Biochemist: This site on a copper-binding protein from Pseudomonadota mixes greasy methionines, exposed backbone and charged side chains. How does a binder cover such a surface while compensating polar groups for the water they lose?

The target is: MKHLVLRTAAAAAFALFLQPVIAMDHSSHTAAPAKAASQPLSEGTVRRLDRAAGSITISHGPIENLGMGAMTMTFTFKKGVVPASVKDGDKLSFRAEEKGGQYSVVRVEAVK

The starting 73-residue minibinder is: QSEKEIRMKRDELFNKLMEALGEEILKESKSVKDAEEKLEKLIKKYGGYPPPQRNQLEWIADEVIDKVEKREQ

Predicted complex (target, then binder):
């Protein structure tokens, strides 16, 4: 089926945007204490959650820490980041990060 | 800063454009094959954009195909 070609192209393009970020590992002396939990989170609604792939598609408002406007976008996430209670259609607060053209969710607060 | 504001506005406008074009393709497509042909043209026009615009396009294409497939039953 030709549908796989479209989806496969997305995965390939994703891999091609990886740049080795090998430098700058020893900047650990910026020992400013973490300004805790008051960092603003972004808001959105889950459009699709694929735990096997580790991906979550969110229709979100602005993401200030990335300078990203409102859109619907797919993020990756590591195991344990998205609480098991989260499902398609849920609202959530989250923090996203960008590294080398890759976007990931690194913190989630589930909607109650 | 105005550069950040311009980028954020561009993101919003591009998202709205992709959603509108996807909705139009969904409305006009009679089959999955027809939708694929229309989406292929859209991808040819916008597929060279970097993230996050490329990601928006890919999601819209996937959504349109999924909706057309469900409608064909």

Structural biologist: We can compare each candidate with the template, meaning the best design so far. All structures and binding outcomes here are computed, not measured.

Biochemist: True or false: with alanine in place of Pro52, the binder no longer binds as well as the template.

Structural biologist: False; it is predicted to bind better. In helix 3, proline lies against the target's Met68, Met71 and Met73. Alanine trades Met68 for target Tyr103, and binder Asn55 gains a hydrogen bond to the target's Thr74 backbone, although binder Asp62 loses a salt bridge to target Arg48. Removing the rigid ring may let the helix settle better. Ala52 enters the template.

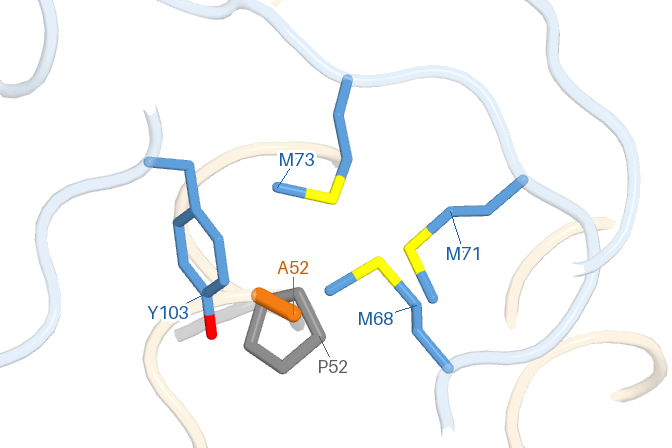
Alanine (orange) in place of Pro52 (gray), with target Met68, Met71, Met73 and Tyr103 in blue. Here and below, any dashes link polar atoms that lie close in one sampled model; some don't hold up in repeat predictions, and the text doesn't count them.

Biochemist: Do arginine in place of Met8 and histidine in place of Glu58 disrupt association?

Structural biologist: Yes, predicted association weakens, so neither stays. Met8, in helix 1, nestles against target Pro62, Gly67, Met68 and Gly69. Arginine keeps only Gly69, adding a salt bridge to target Glu64. In helix 3, histidine loses glutamate's contact with target Ala10. Lost packing may outweigh the new charge pair, but either edit could be responsible.

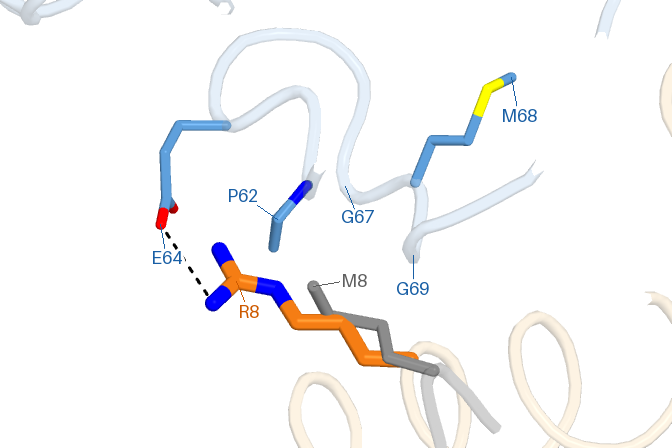
Arginine in place of Met8, with target Pro62, Glu64, Gly67, Met68 and Gly69.

Biochemist: What happens with aspartate in place of Glu12?

Structural biologist: Predicted binding gets weaker, and Glu12 stays. Both residues only graze target Ala70, and binder Asp62 loses its packing against target Arg7. The contacts explain little; aspartate's lower helix propensity may unsettle helix 1.

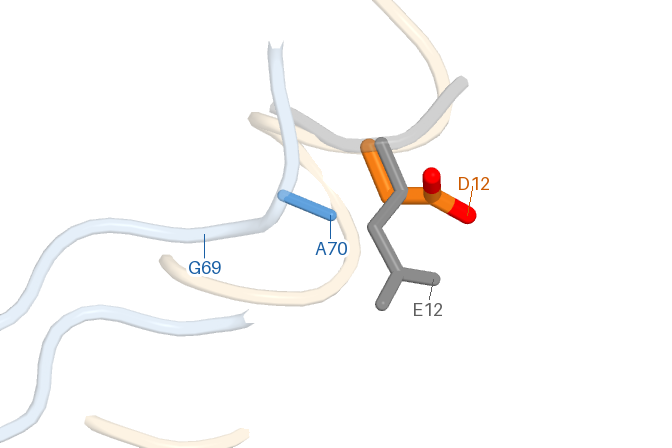
Aspartate in place of Glu12, with target Gly69 and Ala70.

Biochemist: Evaluate arginine in place of Met8 with aspartate in place of Glu58: better, worse or equivalent?

Structural biologist: A worse binder, by prediction, so the template stands. Arginine again exchanges most of methionine's packing for a salt bridge to target Glu64, while aspartate loses target Ala10. Keeping the negative charge at 58 is not enough, which casts suspicion on Arg8 without isolating it.

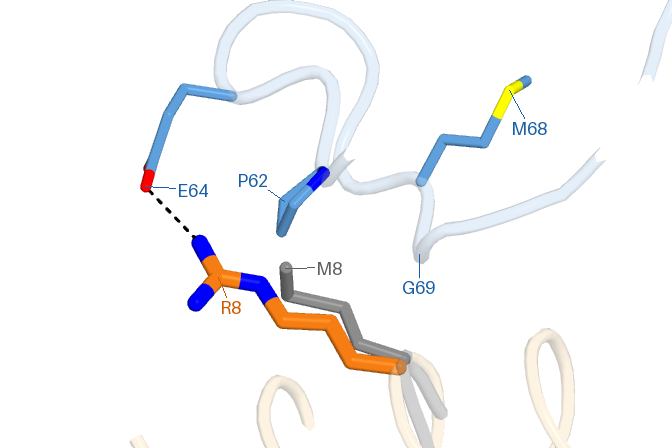
Arginine in place of Met8, with the old binder overlaid on the new pose beside target Pro62, Glu64, Met68 and Gly69.

Biochemist: True or false: with tryptophan in place of Lys4, binding falls short of the template's.

Structural biologist: False; predicted binding is about the same. This helix 1 lysine bonds to both the side chain and backbone of target Glu64 and rests against Gly67. Tryptophan merely brushes them. Perhaps those polar bonds add little because water competes for them. The template keeps lysine.

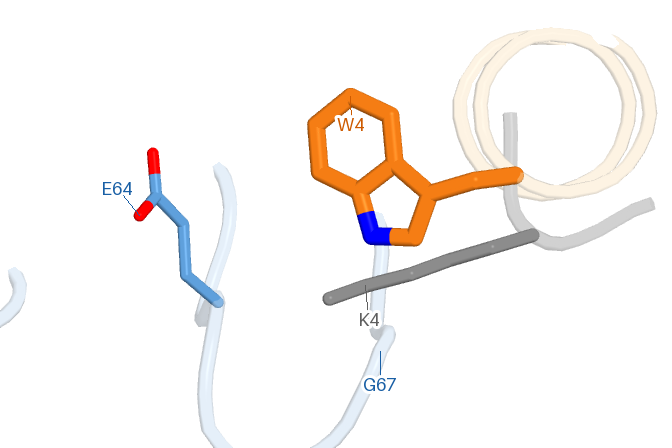
Tryptophan in place of Lys4, with target Glu64 and Gly67.

Biochemist: Does tryptophan in place of Asn55 disrupt association?

Structural biologist: Yes, severely, in the prediction. Asn55, in helix 3, fits against target Met73 and Thr74 and hydrogen-bonds to the latter's backbone. The candidate has no reliable pose, so I can only infer that a bulky ring cannot replace this small amide. Asn55 stays.

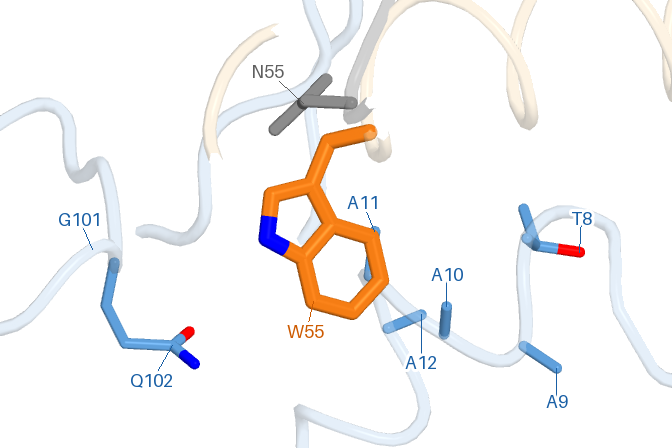
Tryptophan in place of Asn55, overlaid on the template's pose, with target Thr8 through Ala12, Gly101 and Gln102.

Biochemist: What happens with tryptophan in place of Pro51?

Structural biologist: Predicted binding improves, and Trp51 is adopted. Proline touches target Gly101, whereas tryptophan finds no lasting partner. The pose shifts: binder Ala52 loses its contacts, Gln53 engages target Met73 and Tyr103, and binder Asn55 forms a backbone-to-backbone hydrogen bond with target Thr74. The benefit seems indirect, perhaps from reseating helix 3.

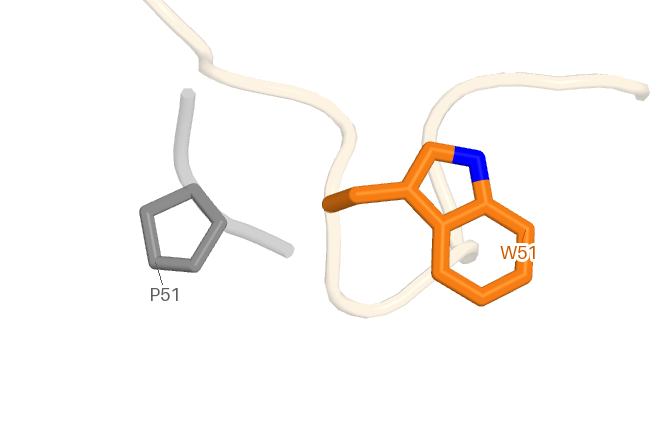
Tryptophan in place of Pro51, with the old binder overlaid on the new pose and no target residue close enough to draw.

Biochemist: How does tyrosine in place of Val32 rate: better, worse or equivalent?

Structural biologist: Equivalent in predicted binding. The pose shifts, but neither side chain holds on to the target from this helix 2 position, which may explain the indifference. Valine remains.

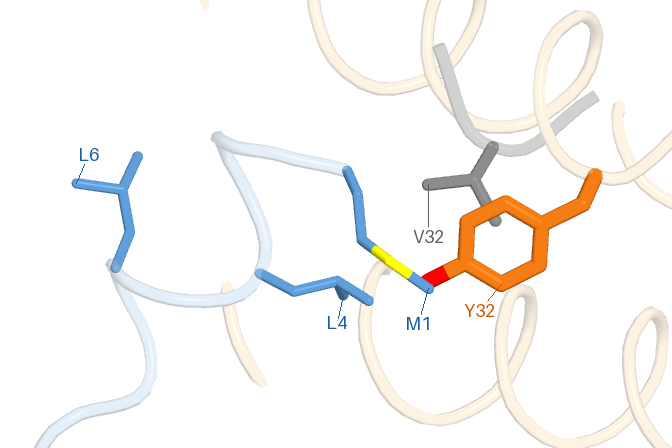
Tyrosine in place of Val32, with target Met1, Leu4 and Leu6.

Biochemist: True or false: histidine in place of Asp11 binds less well than the template.

Structural biologist: True, it is predicted to bind far less well. From helix 1, Asp11 hydrogen-bonds to the target's Gly69 backbone and touches Gly69 and Met71. A compact carboxylate suits a backbone NH, and the larger ring may spoil that geometry, though this candidate cannot be placed with confidence. Asp11 stays.

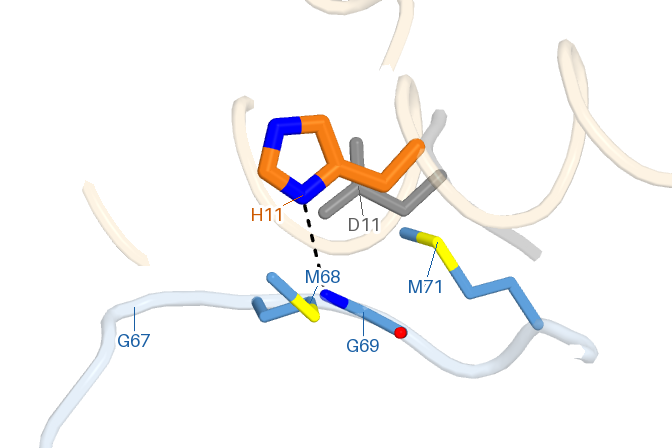
Histidine in place of Asp11, with target Gly67, Met68, Gly69 and Met71.

Biochemist: Does alanine in place of Trp59 disrupt association?

Structural biologist: No, predicted association is promoted. Tryptophan, in helix 3, spreads over target Arg47, Arg48, Thr57 and Thr72. Alanine touches target Met73 instead, and binder Glu19 gains a salt bridge to target Arg47. The large ring may be obstructing a better fit despite all its contacts. Ala59 joins the template.

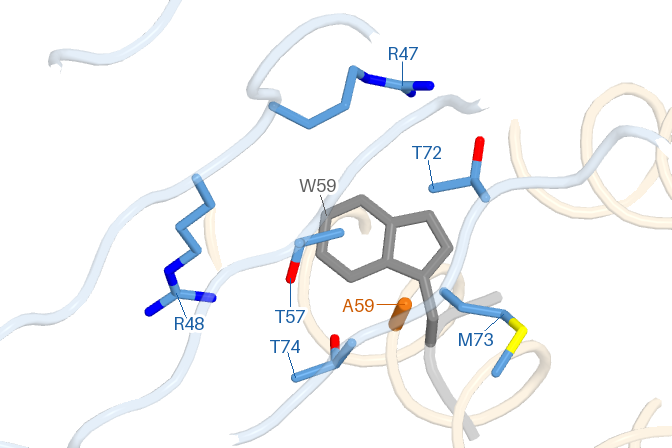
Alanine in place of Trp59, with target Arg47, Arg48, Thr57 and Thr72 through Thr74.

Biochemist: What happens with tyrosine in place of Arg10?

Structural biologist: Predicted binding gets much weaker, so the template is unchanged. Neither residue makes steady contact with the target from this helix 1 position, so the contacts do not explain the loss.

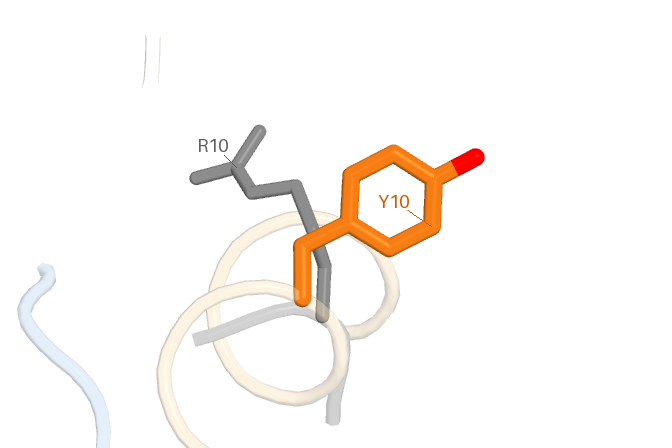
Tyrosine in place of Arg10, with no target residue close enough to draw.

Biochemist: Evaluate threonine in place of Glu19: better, worse or equivalent?

Structural biologist: Worse, as modelled. Glutamate reaches from helix 1 to form a salt bridge with target Arg47 and a hydrogen bond with Thr72. Short, neutral threonine makes neither, and a new contact between binder Ala59 and target Thr72 apparently cannot compensate. Glu19 stays.

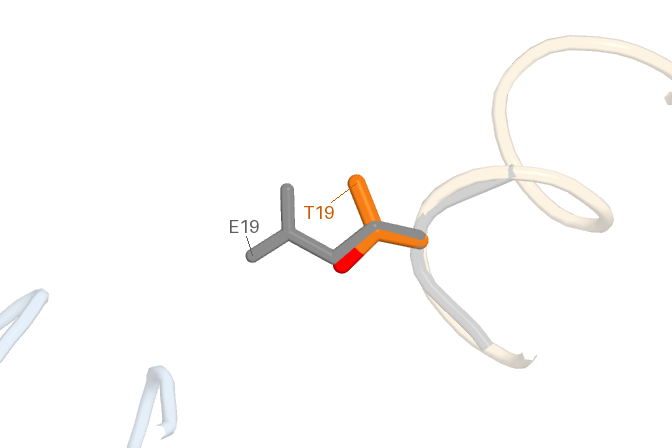
Threonine in place of Glu19, with the old binder overlaid on the new pose and no target residue close enough to draw.

Biochemist: True or false: with arginine in place of Glu63, the binder no longer matches the template.

Structural biologist: True; computed binding is far weaker. Glu63, in helix 3, pairs with target Arg47. Reversing its charge probably turns attraction into repulsion, although there is no trustworthy pose to inspect. Glutamate is retained.

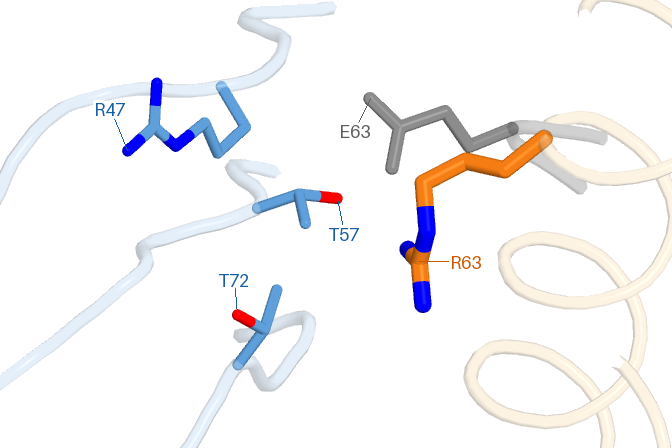
Arginine in place of Glu63, with target Arg47, Thr57 and Thr72.

Biochemist: Do tyrosine in place of Arg10 and asparagine in place of Gln56 together disrupt association?

Structural biologist: No, they are predicted to promote it, and both enter the template. Tyr10 still has no steady partner. In helix 3, Asn56 keeps glutamine's contact with target Met71 and adds a hydrogen bond to the Thr72 backbone. As the pose shifts, target Tyr103 bonds to the binder's Ala52 backbone instead of Gln53, and binder Asn55 loses its backbone-to-backbone bond. Since tyrosine alone fares badly, Asn56 makes the difference here, plausibly because its shorter reach positions the amide better.

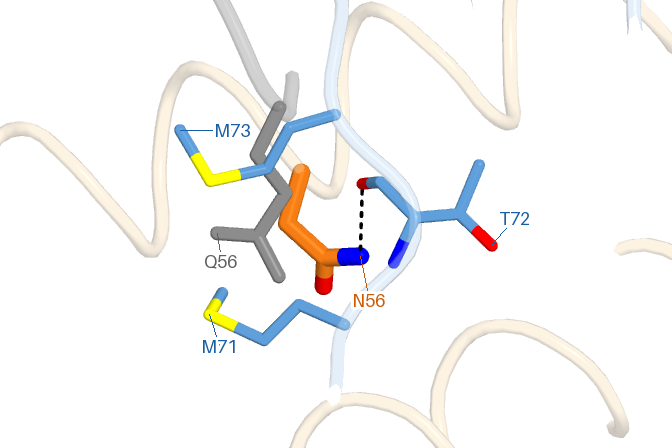
Asparagine in place of Gln56, with target Met71, Thr72 and Met73.

Biochemist: What happens with serine in place of Asn56?

Structural biologist: Predicted binding drops sharply. Serine preserves the hydrogen bond to the target's Thr72 backbone but loses Met71. Glutamine offers the packing, serine the bond, and asparagine both, which may be why it fares best. Asn56 stays.

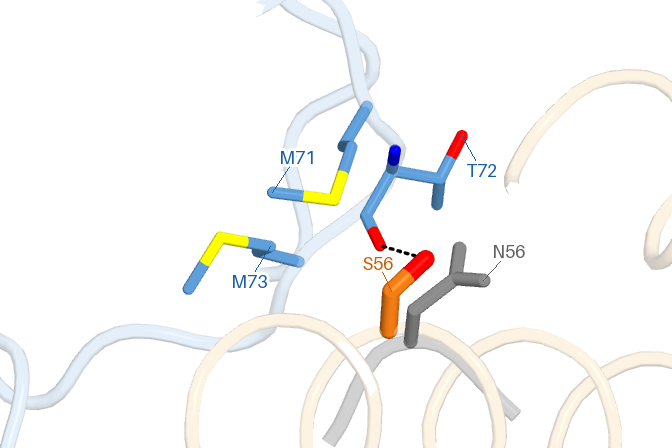
Serine in place of Asn56, with target Met71, Thr72 and Met73.

Biochemist: Evaluate lysine in place of the binder's Gly47, proline in place of Trp51 and alanine in place of Asp62: better, worse or equivalent?

Structural biologist: Better in predicted binding, and all three are kept. Loop position 47 has no steady target contact either way. Trp51 by now touches target Gln19, Gly101 and Tyr103, of which proline keeps Gly101. In helix 3, Ala62 gives up glancing contacts with target Arg7 and Arg48. The pose shifts, and binder Glu19 loses its bond to target Thr72. These losses do not explain the gain, and no single edit can take credit.

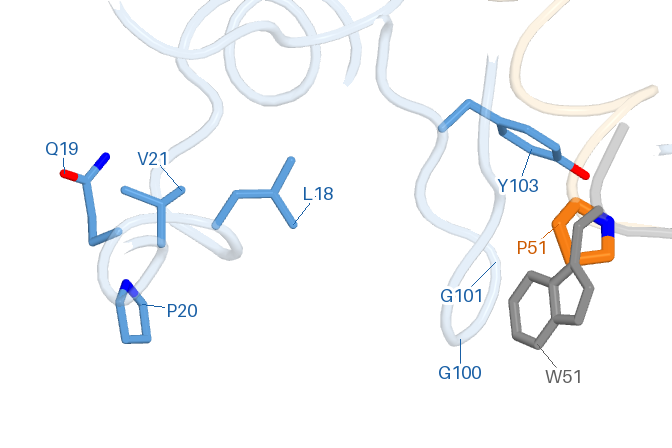
Proline in place of Trp51, with target residues including Gln19, Gly101 and Tyr103.

Biochemist: True or false: with arginine in place of Met8 and methionine in place of Asn15, binding falls below the template's.

Structural biologist: True, far below in the prediction, so neither is kept. In a different pose, Arg8 leaves methionine's loop patch for target Leu66, Glu98 and Tyr103, forming a salt bridge with Glu98. In helix 1, Met15 keeps target Met71 and adds Met73, but lacks asparagine's hydrogen bond to the Thr72 backbone. Either edit could be removing an anchor.

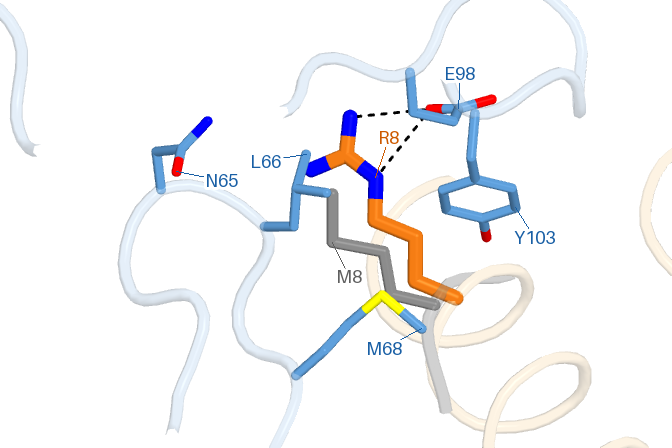
Arginine in place of Met8, with the old binder overlaid on the new pose near target residues including Leu66, Glu98 and Tyr103.

Biochemist: Which design comes out best overall?

Structural biologist: The current template, with Tyr10, Lys47, Ala52, Asn56, Ala59 and Ala62, and its original Pro51 restored. It is predicted to bind far better than the starting design, and its interface is modelled with confidence.

Its sequence is: QSEKEIRMKYDELFNKLMEALGEEILKESKSVKDAEEKLEKLIKKYKGYPPAQRNNLEAIAAEVIDKVEKREQ

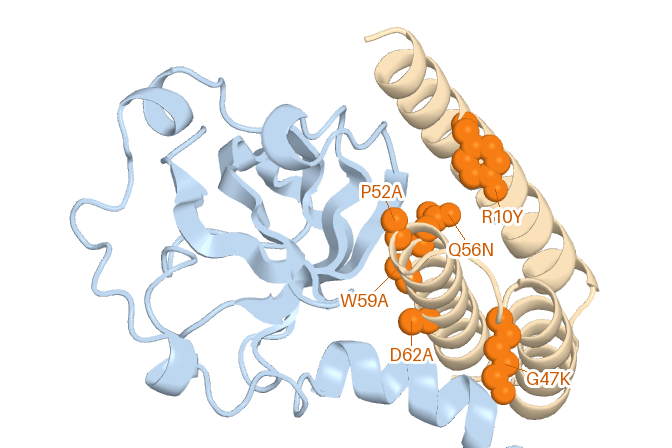
The final complex, with the target pale blue, the binder pale orange and side chains that differ from the start as orange spheres.

Biochemist: So what does this target want from a binder?

Structural biologist: The predictions favor compact polar side chains that bond to its backbone while lying against its methionines. Binder Asp11 bonds to target Gly69, binder Asn15 and Asn56 to target Thr72, and binder Asn55 to target Thr74.

Around that core, they favor a flexible nonpolar residue like Met8 against the target's loop, small alanines at binder positions 52 and 59, and glutamates at 19 and 63 on the side facing target Arg47. Binder positions 4 and 32 each tolerate the aromatic replacement tried.

They disfavor rings at 11, 55 and 59, a positive charge at 63, aspartate at 12, and a residue at 56 too short to reach target Met71. Every candidate with Arg8 also fares worse, though it always comes with another edit. Overall, the predictions favor a close fit to the target's backbone over sheer side-chain bulk.